# Reading an antibody interface with Vibrio PTS glucose transporter subunit IIB

A leucine ends the chain of our target, subunit IIB of the Vibrio PTS glucose transporter, offering a binder both a greasy side chain and exposed backbone oxygens. We compare a series of antibody Fv variants at the site around it.

Target sequence: MIDKIRQFFNFLVRVNPNIGQETDGIVKAVGGLENIVHSGACATRLRLQLNDSALVDVDYLKCNGAFGVVLLDKSNVQIIYGVKANNYAQEIDARLQAL

Starting Fv: VH: QVQLVQSGAEVKKPGASVKVSCKASGYTSTNFYMHWVRQAPGQGLEWMGRISFGKDDIKYAPRLQDRVTMTRDTSTSTVYMELSSLRSEDTAVYYCARKVTRLGEDKVVWGQGTTVTVSS VL: DVVMTQSPLSLPVTLGQPASISCKSSQSLLSSYGTTYLNWFQQRPGQSPRRLIYKASDRSSGVPDRFSGSGSGTDFTLKISRVEAEDVGVYYCMQALQVPNTFGQGTRLEIK

Structure prediction before any mutation:
Amino acid sequence: MIDKIRQFFNFLVRVNPNIGQETDGIVKAVGGLENIVHSGACATRLRLQLNDSALVDVDYLKCNGAFGVVLLDKSNVQIIYGVKANNYAQEIDARLQAL
Amino acid sequence: QVQLVQSGAEVKKPGASVKVSCKASGYTSTNFYMHWVRQAPGQGLEWMGRISFGKDDIKYAPRLQDRVTMTRDTSTSTVYMELSSLRSEDTAVYYCARKVTRLGEDKVVWGQGTTVTVSS
Amino acid sequence: DVVMTQSPLSLPVTLGQPASISCKSSQSLLSSYGTTYLNWFQQRPGQSPRRLIYKASDRSSGVPDRFSGSGSGTDFTLKISRVEAEDVGVYYCMQALQVPNTFGQGTRLEIK
Repeated sequence: MIDKIRQFFNFLVRVNPNIGQETDGIVKAVGGLENIVHSGACATRLRLQLNDSALVDVDYLKCNGAFGVVLLDKSNVQIIYGVKANNYAQEIDARLQAL
Repeated sequence: QVQLVQSGAEVKKPGASVKVSCKASGYTSTNFYMHWVRQAPGQGLEWMGRISFGKDDIKYAPRLQDRVTMTRDTSTSTVYMELSSLRSEDTAVYYCARKVTRLGEDKVVWGQGTTVTVSS
Repeated sequence: DVVMTQSPLSLPVTLGQPASISCKSSQSLLSSYGTTYLNWFQQRPGQSPRRLIYKASDRSSGVPDRFSGSGSGTDFTLKISRVEAEDVGVYYCMQALQVPNTFGQGTRLEIK
């Protein structure tokens, strides 16, 4: 019982601890932070405006958690991640903001 | 290579305002935030705030928020920091800085600094 | 505000010897996504600052491998394995998790 209570508190104070590491892969696969002009999300999709969408490694994204990758044009990609999409957008935004 | 070039030194009287510019050249992506950091003579570094180049997102240090205004001009890749109601303790070197990343690199570029002297 | 406390504030070191600088934050710098937002900067005399370390342990491009960062939560360390003459300057830790971002007081490294 004590261990289950402790596990519950640990869960409450740590939300999505792997997002940072998973975001490392996503950022690399879309050509680095310098290729990301804007990051956002809808309910299930990470929405990226890029300098050059040709830099997107579609195979990596599909092999690493993306349900689909939609290259809209030369500057825009949407990556279907489901419920994690907003977490990735938030982590990307934090990296763009920080020194 | 990204370079940040700041406007020249300024001498001001108490109660005046100063506006320092920081122009980015080289790689001009609009997604990076420009930070302003100042350093009083013989003192440490103080973060003043950050401004997005590409969207309307600005954060100021709470100590300064009533007196500092940051603006941008995306057509010239220039960010401005204006500090009003100057006091002698605002005498400092003012730096702009931003992250620069590209495949295989992650670093921070700083402007050369702008000395602002506030004296009677 | 997150208070960043460095020690020592003055660090005389013999050339070729190691140096170690401590930084403690008043709050954890671990984000809810598992990223630690702790930077180290070097400012050589008369120059603009230079970032050495980000995310507590990652070296910025162009920074020699004799510089290393470690730590987690609230306790962080910058180490220089063998101090060189060019390492003279002031070293600052900085937290980038919360607004306002805040710096430590600085550690002045000198060759004795």

Every structure and effect here comes from comparing computed models, not from measurement. Binder residues are marked HC (heavy chain) or LC (light chain); unmarked residues belong to the target. Numbering is sequential along each chain. Each round edits the best design so far and is judged against it, and only improvements carry forward.

## Round 1: HC p.Lys99Arg + HC p.Arg102Phe

Assuming the binder acquires these CDR-H3 edits, the complex is predicted to be more stable. HC Lys99 hydrogen-bonds to the backbones of Arg95 and Ala98 and touches Leu99; arginine keeps only the Arg95 bond, while LC Phe41 now meets Leu99. HC position 102 merely grazes Glu34 either way. The contacts do not explain the gain, but both edits carry forward.

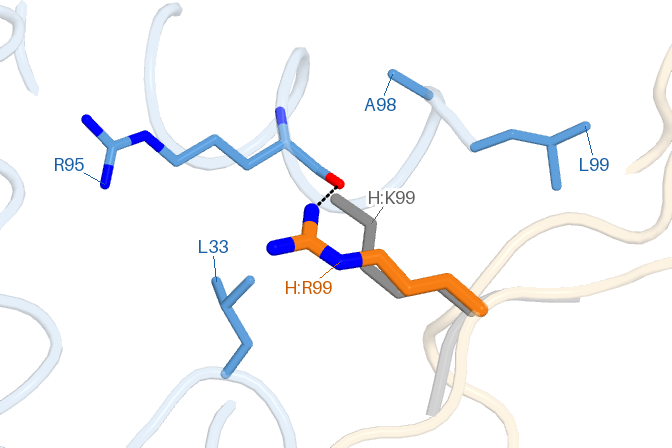
HC p.Lys99Arg, with the old side chain gray, the new one orange, and target Leu33, Arg95, Ala98 and Leu99 blue. Here and below, any dashes link polar atoms that lie close in one sampled model; the description keeps to bonds found in a majority of the models.

## Round 2: HC p.Tyr33Val + HC p.Thr101Lys

Introduced into the best design so far, this pair produces a large loss in predicted binding. In CDR-H1, HC Val33 still touches Gln97 but lacks the tyrosine's main-chain bond to Leu96. In CDR-H3, HC Lys101 trades threonine's side-chain hydrogen bonds with Glu34 for a main-chain bond and contact with Leu33, forming no salt bridge. Either edit could be responsible.

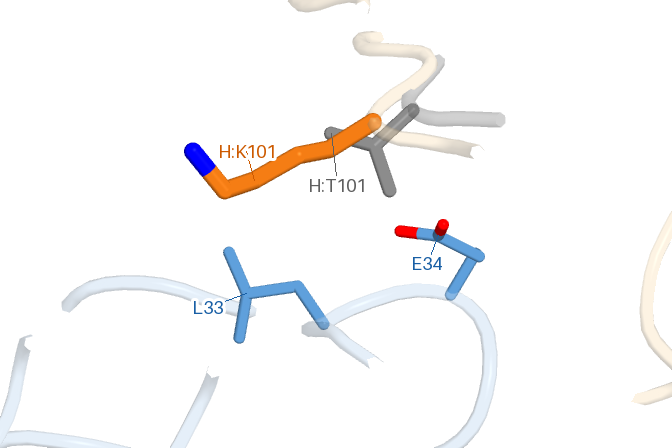
HC p.Thr101Lys beside Leu33 and Glu34.

## Round 3: LC p.Leu30Glu + LC p.Gly34Trp

Introduced into the binder, these CDR-L1 edits give a predicted affinity that is conserved. Both positions previously contribute little contact. Now LC Glu30 forms a salt bridge with Arg14, and LC Trp34 lies against Val13, Arg14 and Pro17. Added contact need not mean added stability, perhaps because displacing water offsets the benefit.

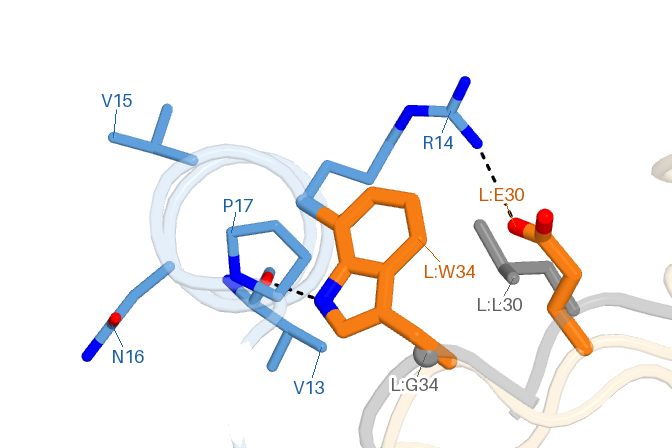
LC p.Leu30Glu + LC p.Gly34Trp along the stretch from Val13 to Pro17.

## Round 4: HC p.His35Tyr + LC p.Leu30Asp

For this variant, the modelled strength of binding shrinks sharply. HC His35, in CDR-H1, bonds to the Gln97 backbone and rests against Leu99. Tyrosine keeps both contacts and adds a bond to the Leu99 backbone, while LC position 30 stays disengaged. Elsewhere, HC Thr101 loses its bond to the Glu34 side chain. The larger ring may disturb the fit, though the contacts give no clear cause.

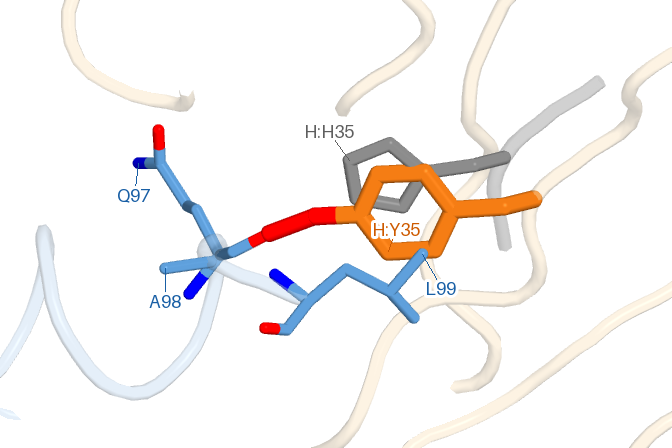
HC p.His35Tyr with Gln97, Ala98 and Leu99.

## Round 5: LC p.Ser32Glu + LC p.Tyr33Gly

The interaction made by this variant is predicted to keep the strength of the best design so far. In CDR-L1, LC Tyr33 lies against Ile19, Asn87 and Glu91 and hydrogen-bonds to Asn87 and Gln90. Glycine retains only the main-chain bond to Gly20, and LC position 32 remains marginal. The ring may matter less than its contacts suggest.

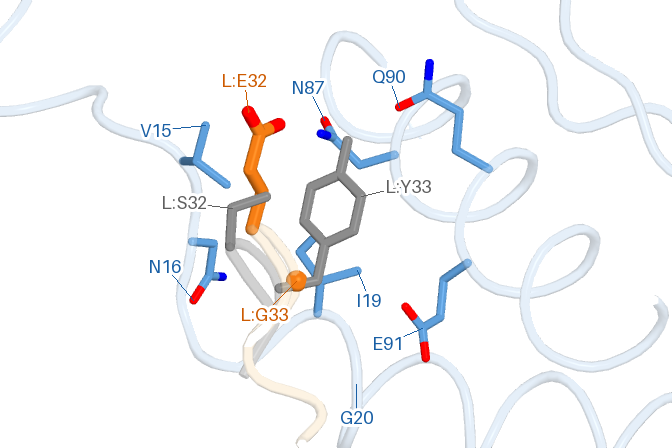
LC p.Ser32Glu + LC p.Tyr33Gly near Ile19, Gly20, Asn87, Gln90 and Glu91.

## Round 6: LC p.Tyr37Trp

Assuming the binder acquires this CDR-L1 edit, the complex is expected to be more stable. Tyrosine hydrogen-bonds to Glu91 and touches Ala98. Tryptophan gives up that bond and spreads across Ala94, Arg95 and Ala98. Small alanines plausibly leave room for a broad ring against the end of the target's last helix. This edit carries forward.

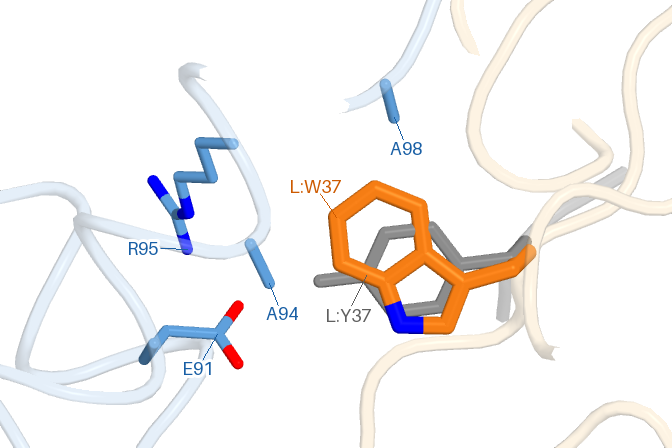
LC p.Tyr37Trp with Glu91, Ala94, Arg95 and Ala98.

## Round 7: HC p.Asn31Leu + HC p.Arg98Ser

Introduced into the best design so far, these edits produce a large loss in computed binding. HC Asn31, in CDR-H1, bonds to the backbones of Leu33 and Ile36. Leucine has no amide to do this and makes no lasting contact. HC position 98 only brushes Leu99 before and after, although its arginine might support the shape of CDR-H3.

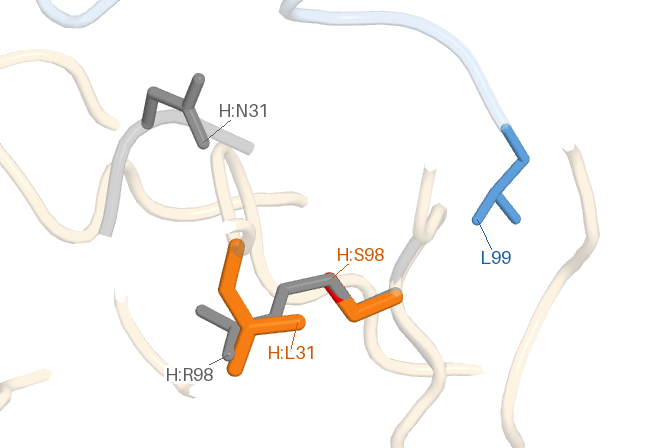
HC p.Asn31Leu + HC p.Arg98Ser with Leu99, the old binder superimposed on the new pose.

## Round 8: HC p.Asn31Phe + HC p.Lys55Arg

Introduced into the binder, this pair gives a predicted affinity that is compromised. HC Phe31 leans on Val37 and Leu96 but cannot reproduce asparagine's hydrogen bonds. In CDR-H2, HC Arg55 preserves lysine's salt bridge to Asp93, so the missing amide is the likelier cause.

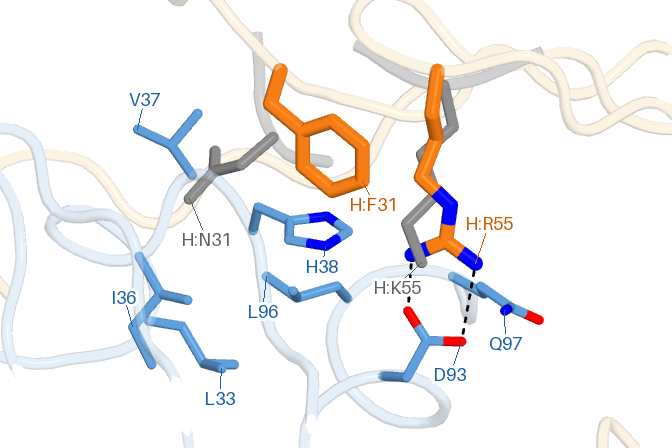
HC p.Asn31Phe + HC p.Lys55Arg among Leu33, Ile36, Val37, Asp93 and Leu96.

## Round 9: LC p.Ser32Phe + LC p.Thr35Tyr

For this CDR-L1 variant, the predicted strength of binding shrinks greatly. LC Phe32 reaches Val13 and Arg14, whereas serine scarcely meets the target. LC Tyr35 exchanges threonine's hydrogen bond to Glu91 for contact with Arg95. The lost bond, the added bulk or both may account for the decline.

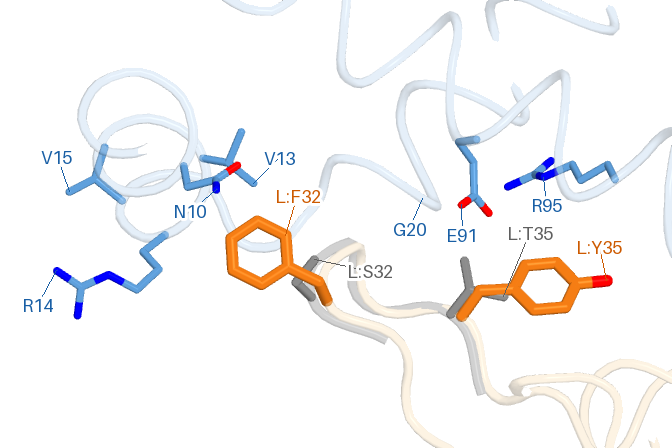
LC p.Ser32Phe + LC p.Thr35Tyr with Val13, Arg14, Glu91 and Arg95.

## Round 10: HC p.Asn31Phe + LC p.Tyr33Leu

The modelled interaction of this variant loses strength against the best design so far. HC Phe31 again forfeits the bonds to Leu33 and Ile36. LC Leu33 covers Ile19, Asn87, Gln90 and Glu91 without tyrosine's hydrogen bonds. The resemblance to round 8 points toward the shared HC edit, without isolating it.

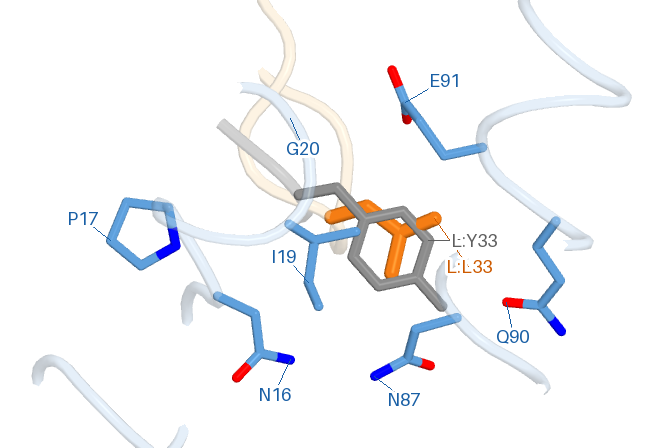
LC p.Tyr33Leu beside Ile19, Gly20, Asn87, Gln90 and Glu91.

## Round 11: HC p.Thr101Asp + HC p.Leu103Gly

Assuming the binder acquires these CDR-H3 edits, the modelled complex will be more stable. Where threonine bonds to Glu34, HC Asp101 settles against Gly32 and Leu33, making main-chain bonds with Leu33 and Glu34 and a side-chain bond to the Leu33 backbone. HC Gly103 loses leucine's main-chain bond to Glu34, and HC Asn31 shifts its bonding to the Val37 backbone.

A short carboxylate suits an exposed backbone NH, and glycine may let the loop bend to fit. Their contributions cannot be separated, and both carry forward.

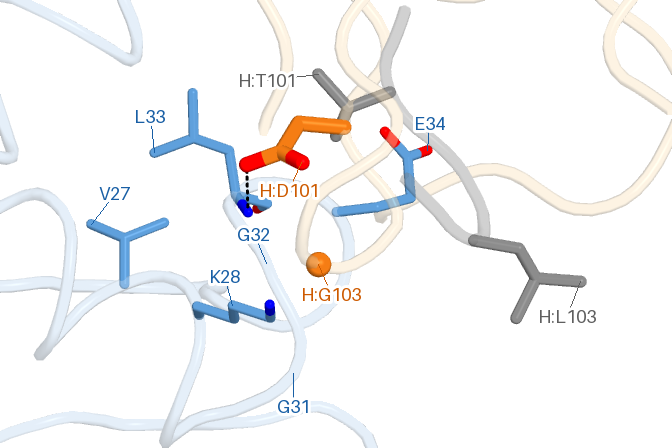
HC p.Thr101Asp + HC p.Leu103Gly near Lys28, Gly31, Gly32, Leu33 and Glu34.

## Round 12: LC p.Tyr33His

Introduced into the best design so far, this edit produces no net change in predicted binding. Histidine keeps most of tyrosine's packing and the Gly20 main-chain bond, and it hydrogen-bonds to Glu91 instead of Asn87 and Gln90. One polar ring apparently stands in for another.

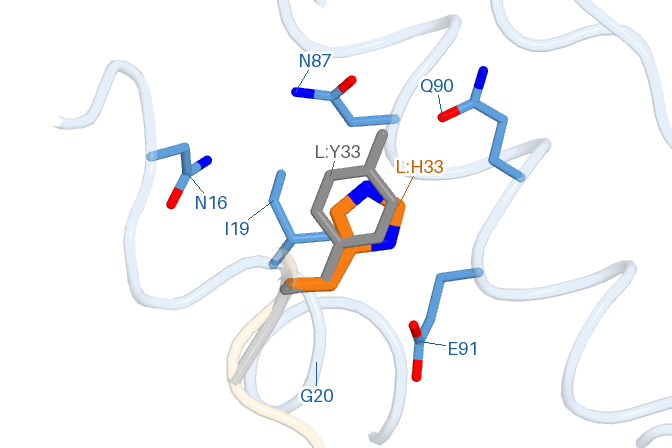
LC p.Tyr33His with Ile19, Gly20, Asn87, Gln90 and Glu91.

## Round 13: HC p.Asp101Leu + LC p.Lys55His

Introduced into the binder, these edits give a computed affinity that is severely compromised. HC Leu101 touches Leu33 and Glu34 but makes none of aspartate's hydrogen bonds. In CDR-L2, LC His55 loses lysine's salt bridge to Asp24, while easing a possible repulsion from Arg95. Either polar loss could be costly.

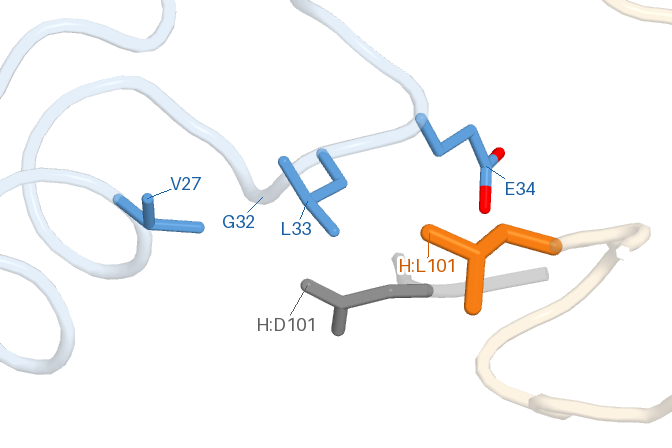
HC p.Asp101Leu beside Val27, Gly32, Leu33 and Glu34.

## Round 14: HC p.Asp101Glu + LC p.Tyr33Gly

For this variant, the expected strength of binding shrinks steeply. HC Glu101 keeps the charge and some bonding, but loses the Gly32 contact and the main-chain bond to Leu33. LC Gly33 again holds only Gly20. Because round 5 tolerates that glycine, albeit in another background, glutamate's extra length is the stronger suspect.

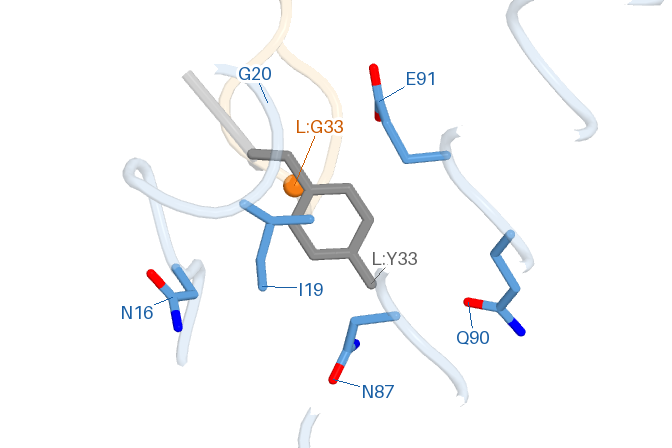
LC p.Tyr33Gly with Asn16, Ile19, Gly20, Asn87, Gln90 and Glu91.

## Round 15: HC p.Arg50Asp

The interaction made by this CDR-H2 variant keeps the predicted strength of the best design so far. Arginine lies against Gln97 and hydrogen-bonds to it, whereas aspartate hardly reaches it. Since even charge reversal is tolerated, this contact seems to contribute little overall.

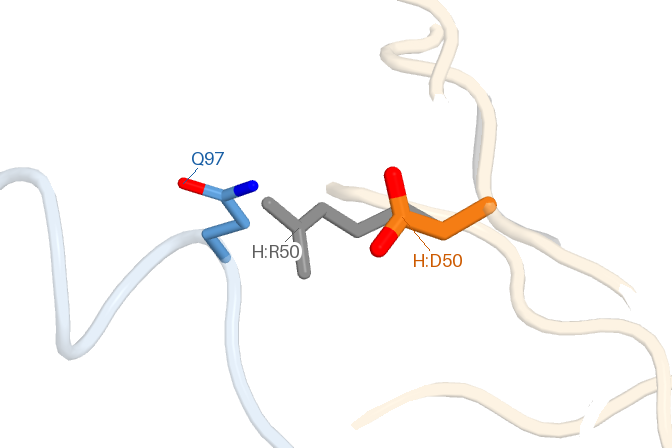
HC p.Arg50Asp near Gln97.

## Round 16: HC p.Arg99Tyr + LC p.Ser32Arg

Assuming the binder acquires this pair, the complex is predicted to be less stable. HC Tyr99 still touches Leu33 but loses arginine's contact with Leu99 and its bond to the Arg95 backbone. LC Arg32 engages Val15 and Gln90, where serine only skims the surface. The HC losses may outweigh those additions.

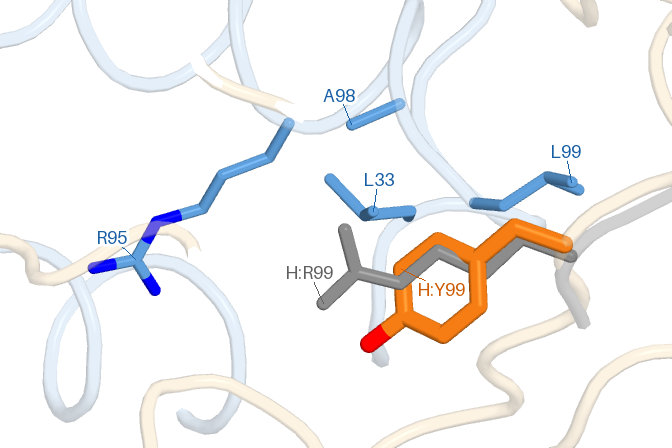
HC p.Arg99Tyr with Leu33, Arg95, Ala98 and Leu99.

## The resulting design

The round 11 variant ranks best overall, with a confidently modelled interface and far better predicted binding than the start. It carries HC p.Lys99Arg + HC p.Thr101Asp + HC p.Arg102Phe + HC p.Leu103Gly + LC p.Tyr37Trp.

Final Fv: VH: QVQLVQSGAEVKKPGASVKVSCKASGYTSTNFYMHWVRQAPGQGLEWMGRISFGKDDIKYAPRLQDRVTMTRDTSTSTVYMELSSLRSEDTAVYYCARRVDFGGEDKVVWGQGTTVTVSS VL: DVVMTQSPLSLPVTLGQPASISCKSSQSLLSSYGTTWLNWFQQRPGQSPRRLIYKASDRSSGVPDRFSGSGSGTDFTLKISRVEAEDVGVYYCMQALQVPNTFGQGTRLEIK

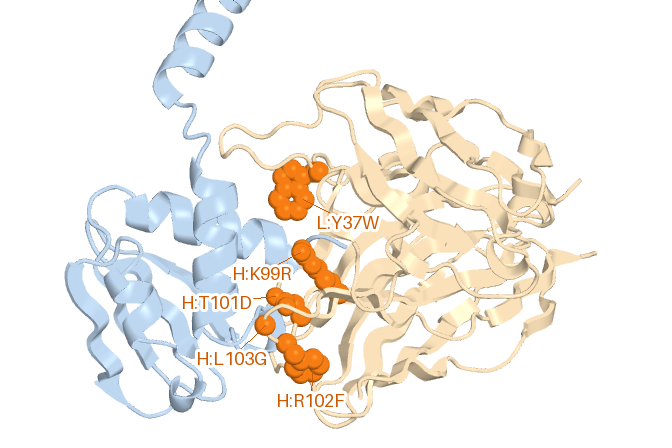
The whole final complex, with the target pale blue, the binder pale orange, and side chains that differ from the start as orange spheres.

## What this target wants from a binder

The predictions favor polar side chains that reach the target's backbone: a short aspartate at HC 101 for Leu33, asparagine at HC 31 for Val37, histidine at HC 35 for Gln97, and arginine at HC 99 for Arg95. HC Phe102 and HC Gly103 accompany them, though paired edits leave individual contributions uncertain.

The clearest single preference is for a broad tryptophan at LC 37, covering Ala94, Arg95 and Ala98. The favored design also keeps LC Thr35 bonded to Glu91 and LC Lys55 paired with Asp24. LC 33 and HC 50 appear permissive, and extra contact around Arg14 brings no predicted gain.

The models argue against variants with hydrophobic residues at HC 31, longer side chains at HC 101, or tyrosine at HC 35, HC 99 or LC 35.